The binder covered a surface where helix met strand on a DsrE/DsrF-like family protein from Methylacidimicrobium. Leucines, glycines and an aspartate lined the helical part, while the neighbouring strands and loops offered aromatic rings and arginines.

Target sequence: MPGPPSPKQICLLLTVDRRSERFASFLQALEERRKQGDLVYLYCLDEGIREIDSFIPQAGPQLRLFGCAYAAMRRSLPRNPEVLYGGLGLLADLISGTDELLAF

Starting nanobody sequence: QLQLQESGPGLVKPSETLSLTCTVSGGSISSRNVLWGWIRQPPGKGLEWIGHIFRSGDTDYNPSLENRVTISVDTSKNQFSLKLSSVTAADTAVYYCARRDIIGDGDDHRGQGTLVTVSS

A model of the two together, with the target as the first chain:
């Protein structure tokens, strides 16, 4: 028997920190997709890398955390073992390997 | 069937460079959405992540090792490699190469491991 439909795989790209109005839009999108049961691949870039630690308590099979290594290095931010760090190649793989991209 | 096989010298002198190669068969080193990595297990201790490399050439290394580690890919040979410079006895370990899928619930694949002893 076929199982239930597979959840959607969504790449969320976060480029801003919590001071931006776009951060509120990001949080809304994240909450909506998690309620829908979607698998979220969150890539934090630019100022968004400052926010990645706040999502670690939610990390797991339904929220996987990725960070721009260059952005973290430039900001002297510590590496977190629950985050996979990379660059544009990692981002390109996430975009091409997921069903949707939402950028903030 | 994907298989990973480590190769390289089993004995390395202190201060020299440890050099290992992982040969990938049953799959392509250029596969999308995977990363290729090295881990090690010192005698009587847990597994330690060394680093990984994407098909794009992007790398990420364990901060405690990053100034001594280089991971590279040779697509023509379907291989990736580890160089760890300035070794000491603390670098004695079983070294494993590994594949990790980035998307989905893909299984991790790991080679059988190769013991490298750092000794005079």
């Amino acid at each position: 028997m076929p199982g239930p439909p597979s959840p959607k795989q969504i790449c969320l790209l976060l480029t801003v920190d919590r001071r931006s109005e776009r951060f509120a839009s990001f949080l809304q999108a994240l909450e909506e997709r998690r309620k829908q049961g979607d698998l979220v691949y969150l890539y934090c870039l630019d100022e968004g890398i400052r926010e990645i630690d706040s999502f670690i308590p939610q990390a797991g099979p339904q929220l996987r955390l990725f960070g721009c290594a260059y952005a973290a290095m430039r900001r002297s931010l510590p590496r977190n073992p629950e985050v996979l760090y990379g660059g544009l190649g990692l981002l390109a793989d996430l975009i091409s390997g997921t069903d949707e991209l939402l950028a903030f | 069937q994907l298989q990973l096989q480590e190769s390289g010298p089993g004995l390395v002198k202190p201060s020299e460079t440890l050099s290992l190669t992982c040969t990938v068969s049953g799959g392509s080193i250029s596969s999308r959405n995977v990363l290729w990595g090295w881990i090690r297990q010192p005698p009587g201790k847990g597994l330690e992540w060394i680093g990984h490399i994407f098909r794009s050439g992007d790398t990420d290394y364990n901060p405690s090792l990053e100034n001594r580690v280089t991971i590279s890919v040779d697509t023509s040979k379907n291989q990736f490699s580890l160089k760890l410079s300035s070794v000491t006895a603390a670098d004695t370990a079983v070294y494993y190469c590994a594949r990790r899928d980035i998307i989905g619930d893909g299984d991790d694949h790991r080679g059988q491991g190769t013991l490298v002893t750092v000794s005079s």

Structures and effects on binding all came from prediction, so they are plausible estimates rather than measurements. Numbering runs sequentially along each chain and follows no antibody scheme.

## Mutant 1: S56R+D105T

S56R+D105T ranked about the same as the start, which remained the running best. In CDR2, S56 had grazed target G89, whereas arginine formed a salt bridge with target D93. In CDR3, T105 turned a marginal contact with target R64 into a backbone hydrogen bond. Binder I102 also bonded to that arginine but left target L84, and the added polar contacts brought no net benefit.

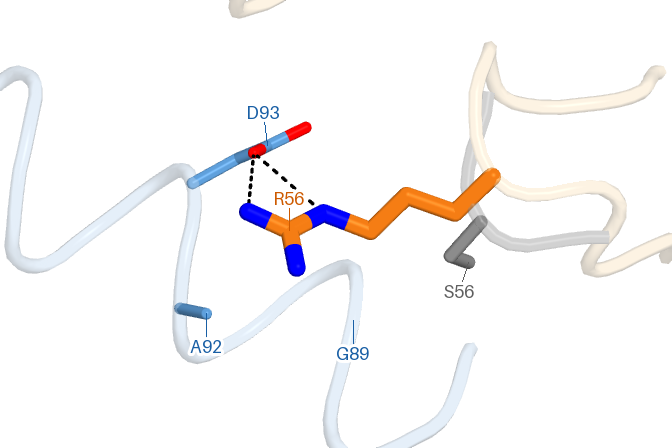
S56R is shown with the old side chain in gray, the new one in orange, and target G89, A92 and D93 in blue. Each close-up shows one of several predicted models, with close polar atoms joined by dashes; the description keeps to bonds found in a majority of the models.

## Mutant 2: D58R+G104H

D58R+G104H ranked worse. Binder D58 had hydrogen-bonded to the backbone of target G89, and the backbone of G104 to target Y41 and R64. The mutant could not be placed reliably. Charge reversal at the first site or crowding at the second could have been responsible.

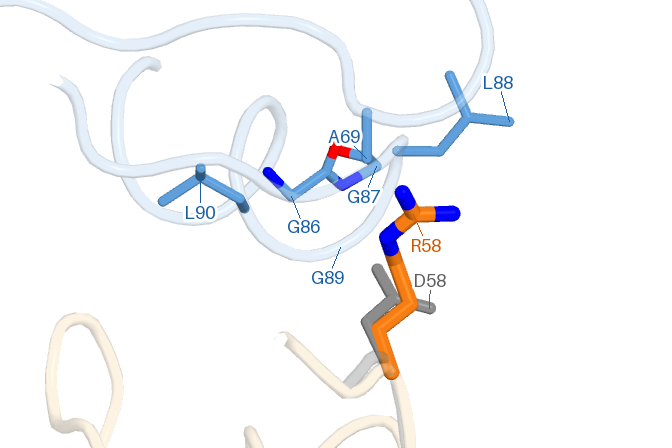
D58R is laid onto the earlier design's pose, beside target A69 and G86 through L90.

## Mutant 3: D60F+D105G

D60F+D105G left the ranking essentially unchanged and was not kept. Binder position 60 traded a salt bridge with target R79 for packing against target A69, Y85 and G86, while G105 stayed at the margin. The ring may have made up for the lost charge pair.

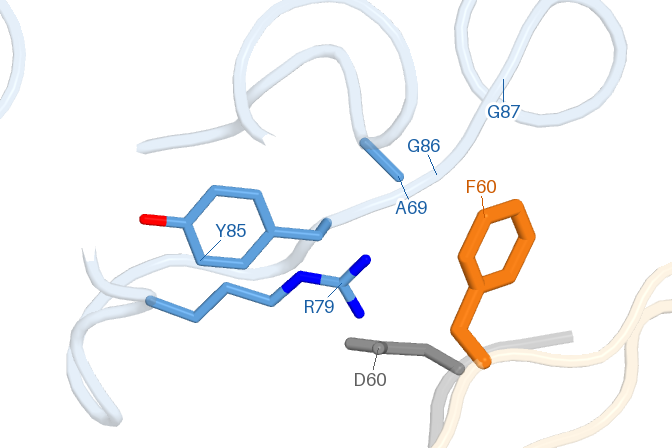
D60F is shown with target A69, R79, Y85 and G86.

## Mutant 4: N33T+L35G

The CDR1 pair N33T+L35G ranked level with the running best and did not replace it. Binder position 33 lost its backbone hydrogen bond to target D93, and position 35 its packing against target L84. CDR2 perhaps compensated, as F54 settled against that leucine and D58 bonded to the backbone of target G87.

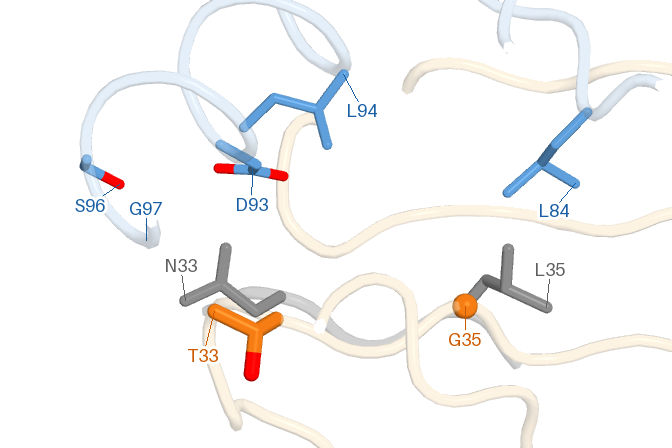
N33T and L35G appear with target L84, D93 and G97.

## Mutant 5: R32N+R55Y

With R32N+R55Y, the design ranked worse. Binder R32 had hydrogen-bonded to target S96, and R55 had paired with target D93. Removing both positive charges near that aspartate may have hurt, but no dependable pose emerged, and the mutations could not be judged separately.

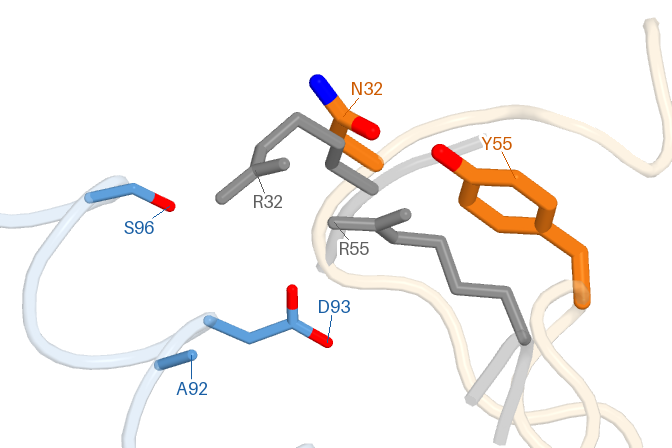
R32N and R55Y are drawn beside target A92, D93 and S96.

## Mutant 6: R55M+D60G

R55M+D60G made no real difference to the ranking, so the start stayed. The salt bridges to target D93 and R79 disappeared, and neither new residue held a steady contact. Apparently those bridges were dispensable here, or were offset as binder S56 packed against target G89 and D58 engaged target G87.

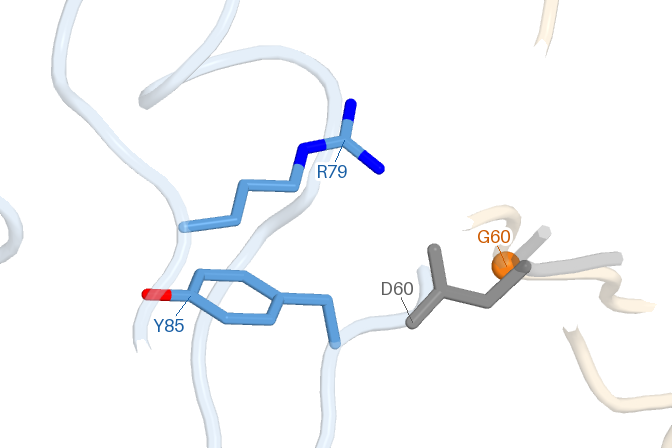
D60G is shown with target R79 and Y85.

## Mutant 7: N33D+D58P

N33D+D58P ranked worse, and its placement was uncertain. The backbone of binder N33 had bonded to target D93, so an aspartate there may have been repelled. Proline, for its part, would have constrained CDR2 and removed the carboxylate that faced target G89.

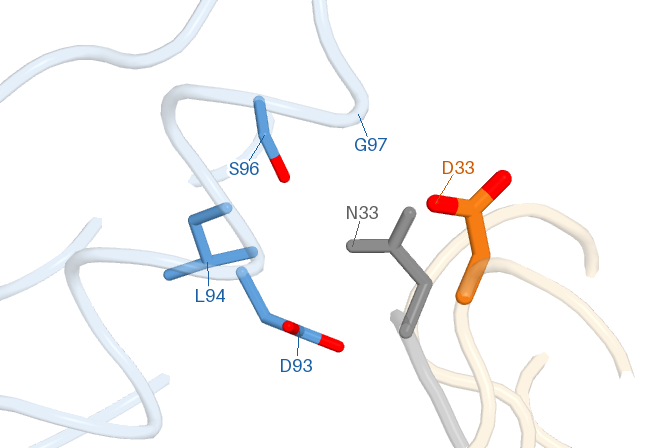
N33D appears beside target D93, L94, S96 and G97.

## Mutant 8: R32E+D60R

The charge reversals R32E+D60R also ranked worse. There was no trustworthy pose to inspect, but the old arrangement would have put binder E32 near target D93, and binder R60 opposite target R79. Repulsion at either site was a reasonable suspect.

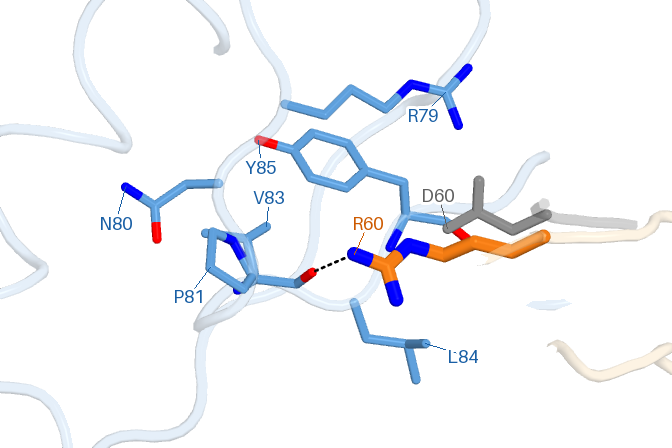
D60R is drawn with target R79, L84 and Y85.

## Mutant 9: D58S+D60L

D58S+D60L ranked far worse, with no convincing placement. CDR2 lost the carboxylates that had engaged target G89 and R79. Since binder position 60 had already tolerated phenylalanine and glycine, suspicion fell on D58S or on the combined loss.

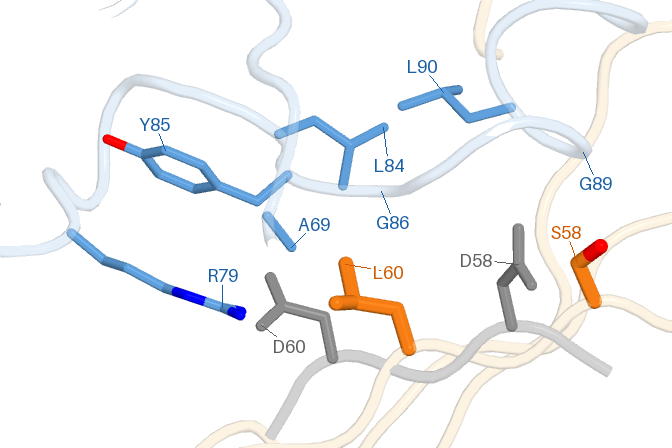
D58S and D60L are shown with target A69, R79, Y85 and G89.

## Mutant 10: D60F+G104L

D60F+G104L ranked worse and could not be positioned with confidence. D60F had been neutral alongside D105G, making G104L the likelier cause. Like histidine earlier, leucine may have been too bulky where the binder's backbone approached target Y41 and R64.

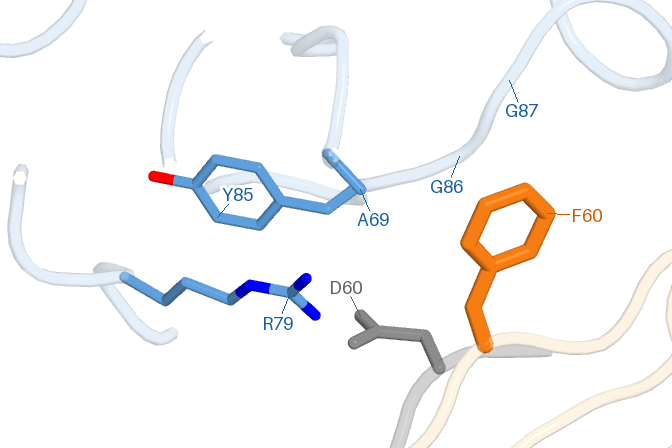
D60F appears with target A69, R79 and Y85 through G87.

## Mutant 11: H52Q

On its own, H52Q ranked worse. This CDR2 histidine had only brushed target L84 and Y85, and the mutant gave no reliable pose, so the contacts did not explain the drop.

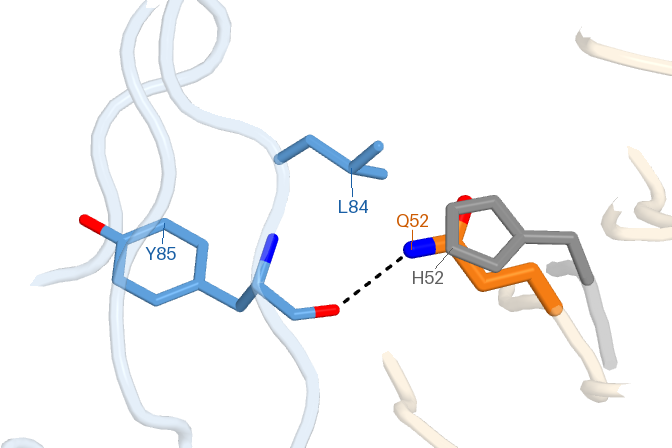
H52Q is shown next to target L84 and Y85.

## Mutant 12: N33G

N33G ranked better and became the running best. Glycine kept the backbone hydrogen bond to target D93. In CDR3, I102 gained packing against target D93 and L94 while leaving target F66, and I103 reached target G97. Dropping the side chain may have let the loops seat more closely, which neither threonine nor aspartate would have allowed.

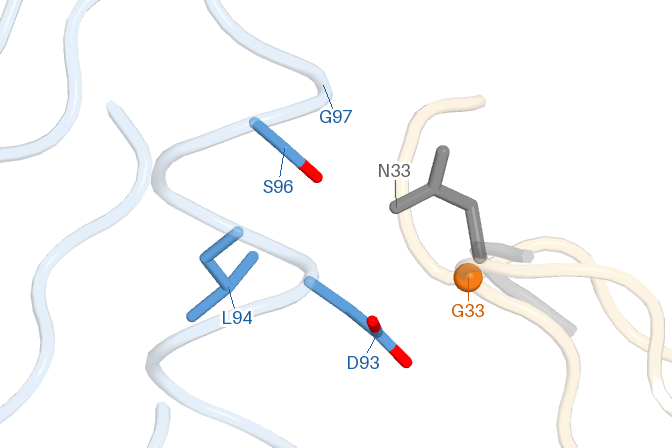
N33G is drawn with target D93, L94, S96 and G97.

## Mutant 13: D60Y+I103H

Added to N33G, D60Y+I103H ranked far worse, and the pose was unresolved. Binder I103 had lain against target Y41, L94 and G97, a largely nonpolar patch that probably suited histidine poorly. Tyrosine also removed the charge that paired with target R79, so the blame could have been shared.

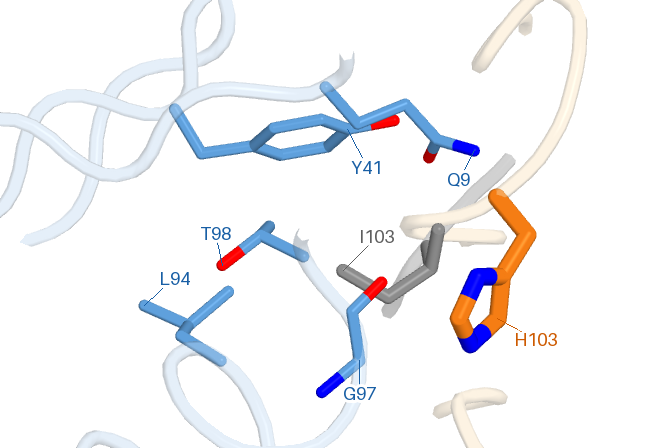
I103H appears among target Q9, Y41, L94, G97 and T98.

## Mutant 14: F54H+R55Y

F54H+R55Y ranked better and was carried forward with N33G. Binder F54 had rested on target L90, whereas histidine packed against target G89 and hydrogen-bonded to target D93. Y55 lost the salt bridge to that aspartate and found no steady partner. Elsewhere, binder H52 bonded to the backbone of target Y85, R32 bonded to target S96, and L35 met target L90. Histidine plausibly took over the arginine's polar role, although F54H was never tested alone.

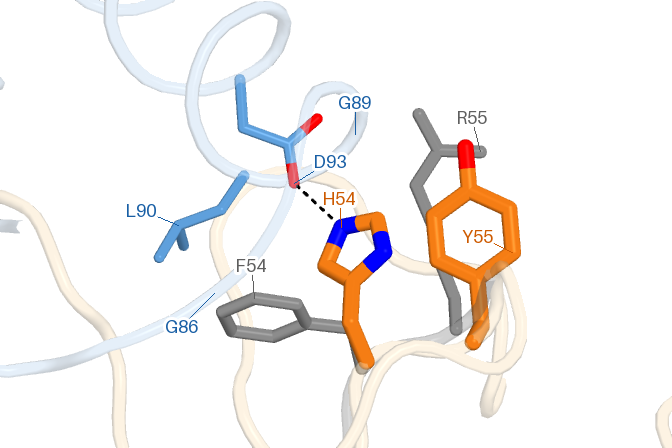
F54H and R55Y are shown with target G86, G89, L90 and D93.

## Mutant 15: I102T+I103L

The CDR3 pair I102T+I103L ranked better and joined the running best. In the preceding design, I102 had touched target F66, L90 and L94; the smaller threonine retained only F66. L103 preserved the packing against target Y41, L94 and G97, and its backbone took over the Y41 hydrogen bond from binder G104. In CDR2, Y55 now bonded to target D93, and D58 to the backbone of target L88 and G89. The gain may therefore have come from a better fit across the interface, with neither mutation isolated.

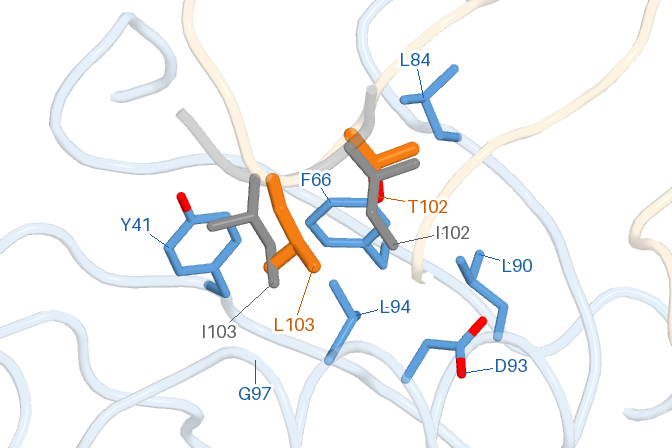
I102T and I103L are drawn with target Y41, F66, L90, L94 and G97.

## Mutant 16: S56I+D60N

S56I+D60N ranked worse than the running best. Isoleucine packed against target G89, which serine had only skimmed. N60 still lay against target A69 and Y85, but the salt bridge with target R79 became a hydrogen bond. Binder R32 also lost packing against target D93 and S96, as did L35 against target L90. These losses may have outweighed the new packing.

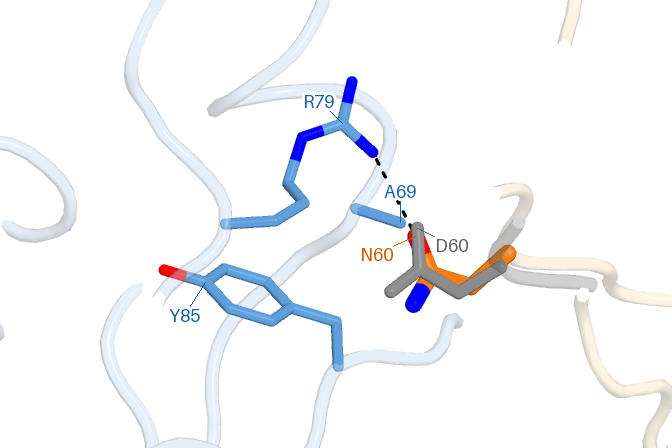
D60N appears with target A69, R79 and Y85.

## The final design

The best design overall carried N33G+F54H+R55Y+I102T+I103L. It ranked far better than the start, and its interface was predicted with confidence.

Final sequence: QLQLQESGPGLVKPSETLSLTCTVSGGSISSRGVLWGWIRQPPGKGLEWIGHIHYSGDTDYNPSLENRVTISVDTSKNQFSLKLSSVTAADTAVYYCARRDTLGDGDDHRGQGTLVTVSS

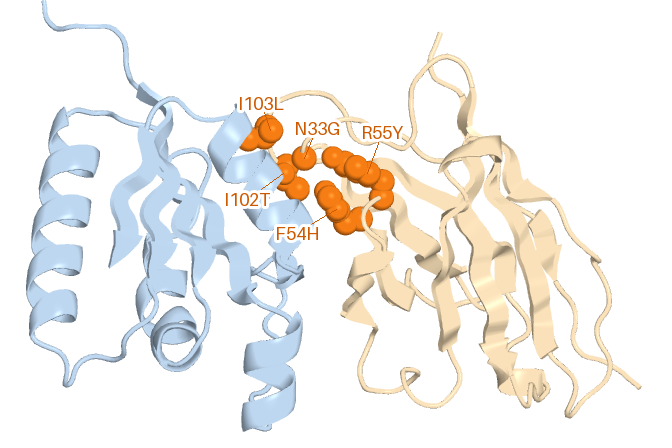
The whole final complex is shown with the target in pale blue, the binder in pale orange, and side chains that differ from the start as orange spheres.

## What this target wants

Along the target's helix, the predictions favored an aspartate at binder position 58, bonding to the backbone of target L88 and G89. Around target D93 they favored hydrogen bonds from binder H54, Y55 and the backbone of G33, with R32 lying alongside and reaching target S96. Binder H52 was best retained beside target Y85. D60 paired with target R79, though it was replaceable in some combinations.

In CDR3, the predictions favored an aliphatic residue at 103 against target Y41, L94 and G97, and glycine at 104 for a close backbone approach to target R64. Threonine sufficed at 102 against target F66.

They argued against H52Q and, less directly because the mutations came in pairs, against replacing D58, adding bulk at 104, placing histidine at 103, or putting acidic side chains at binder positions 32 and 33.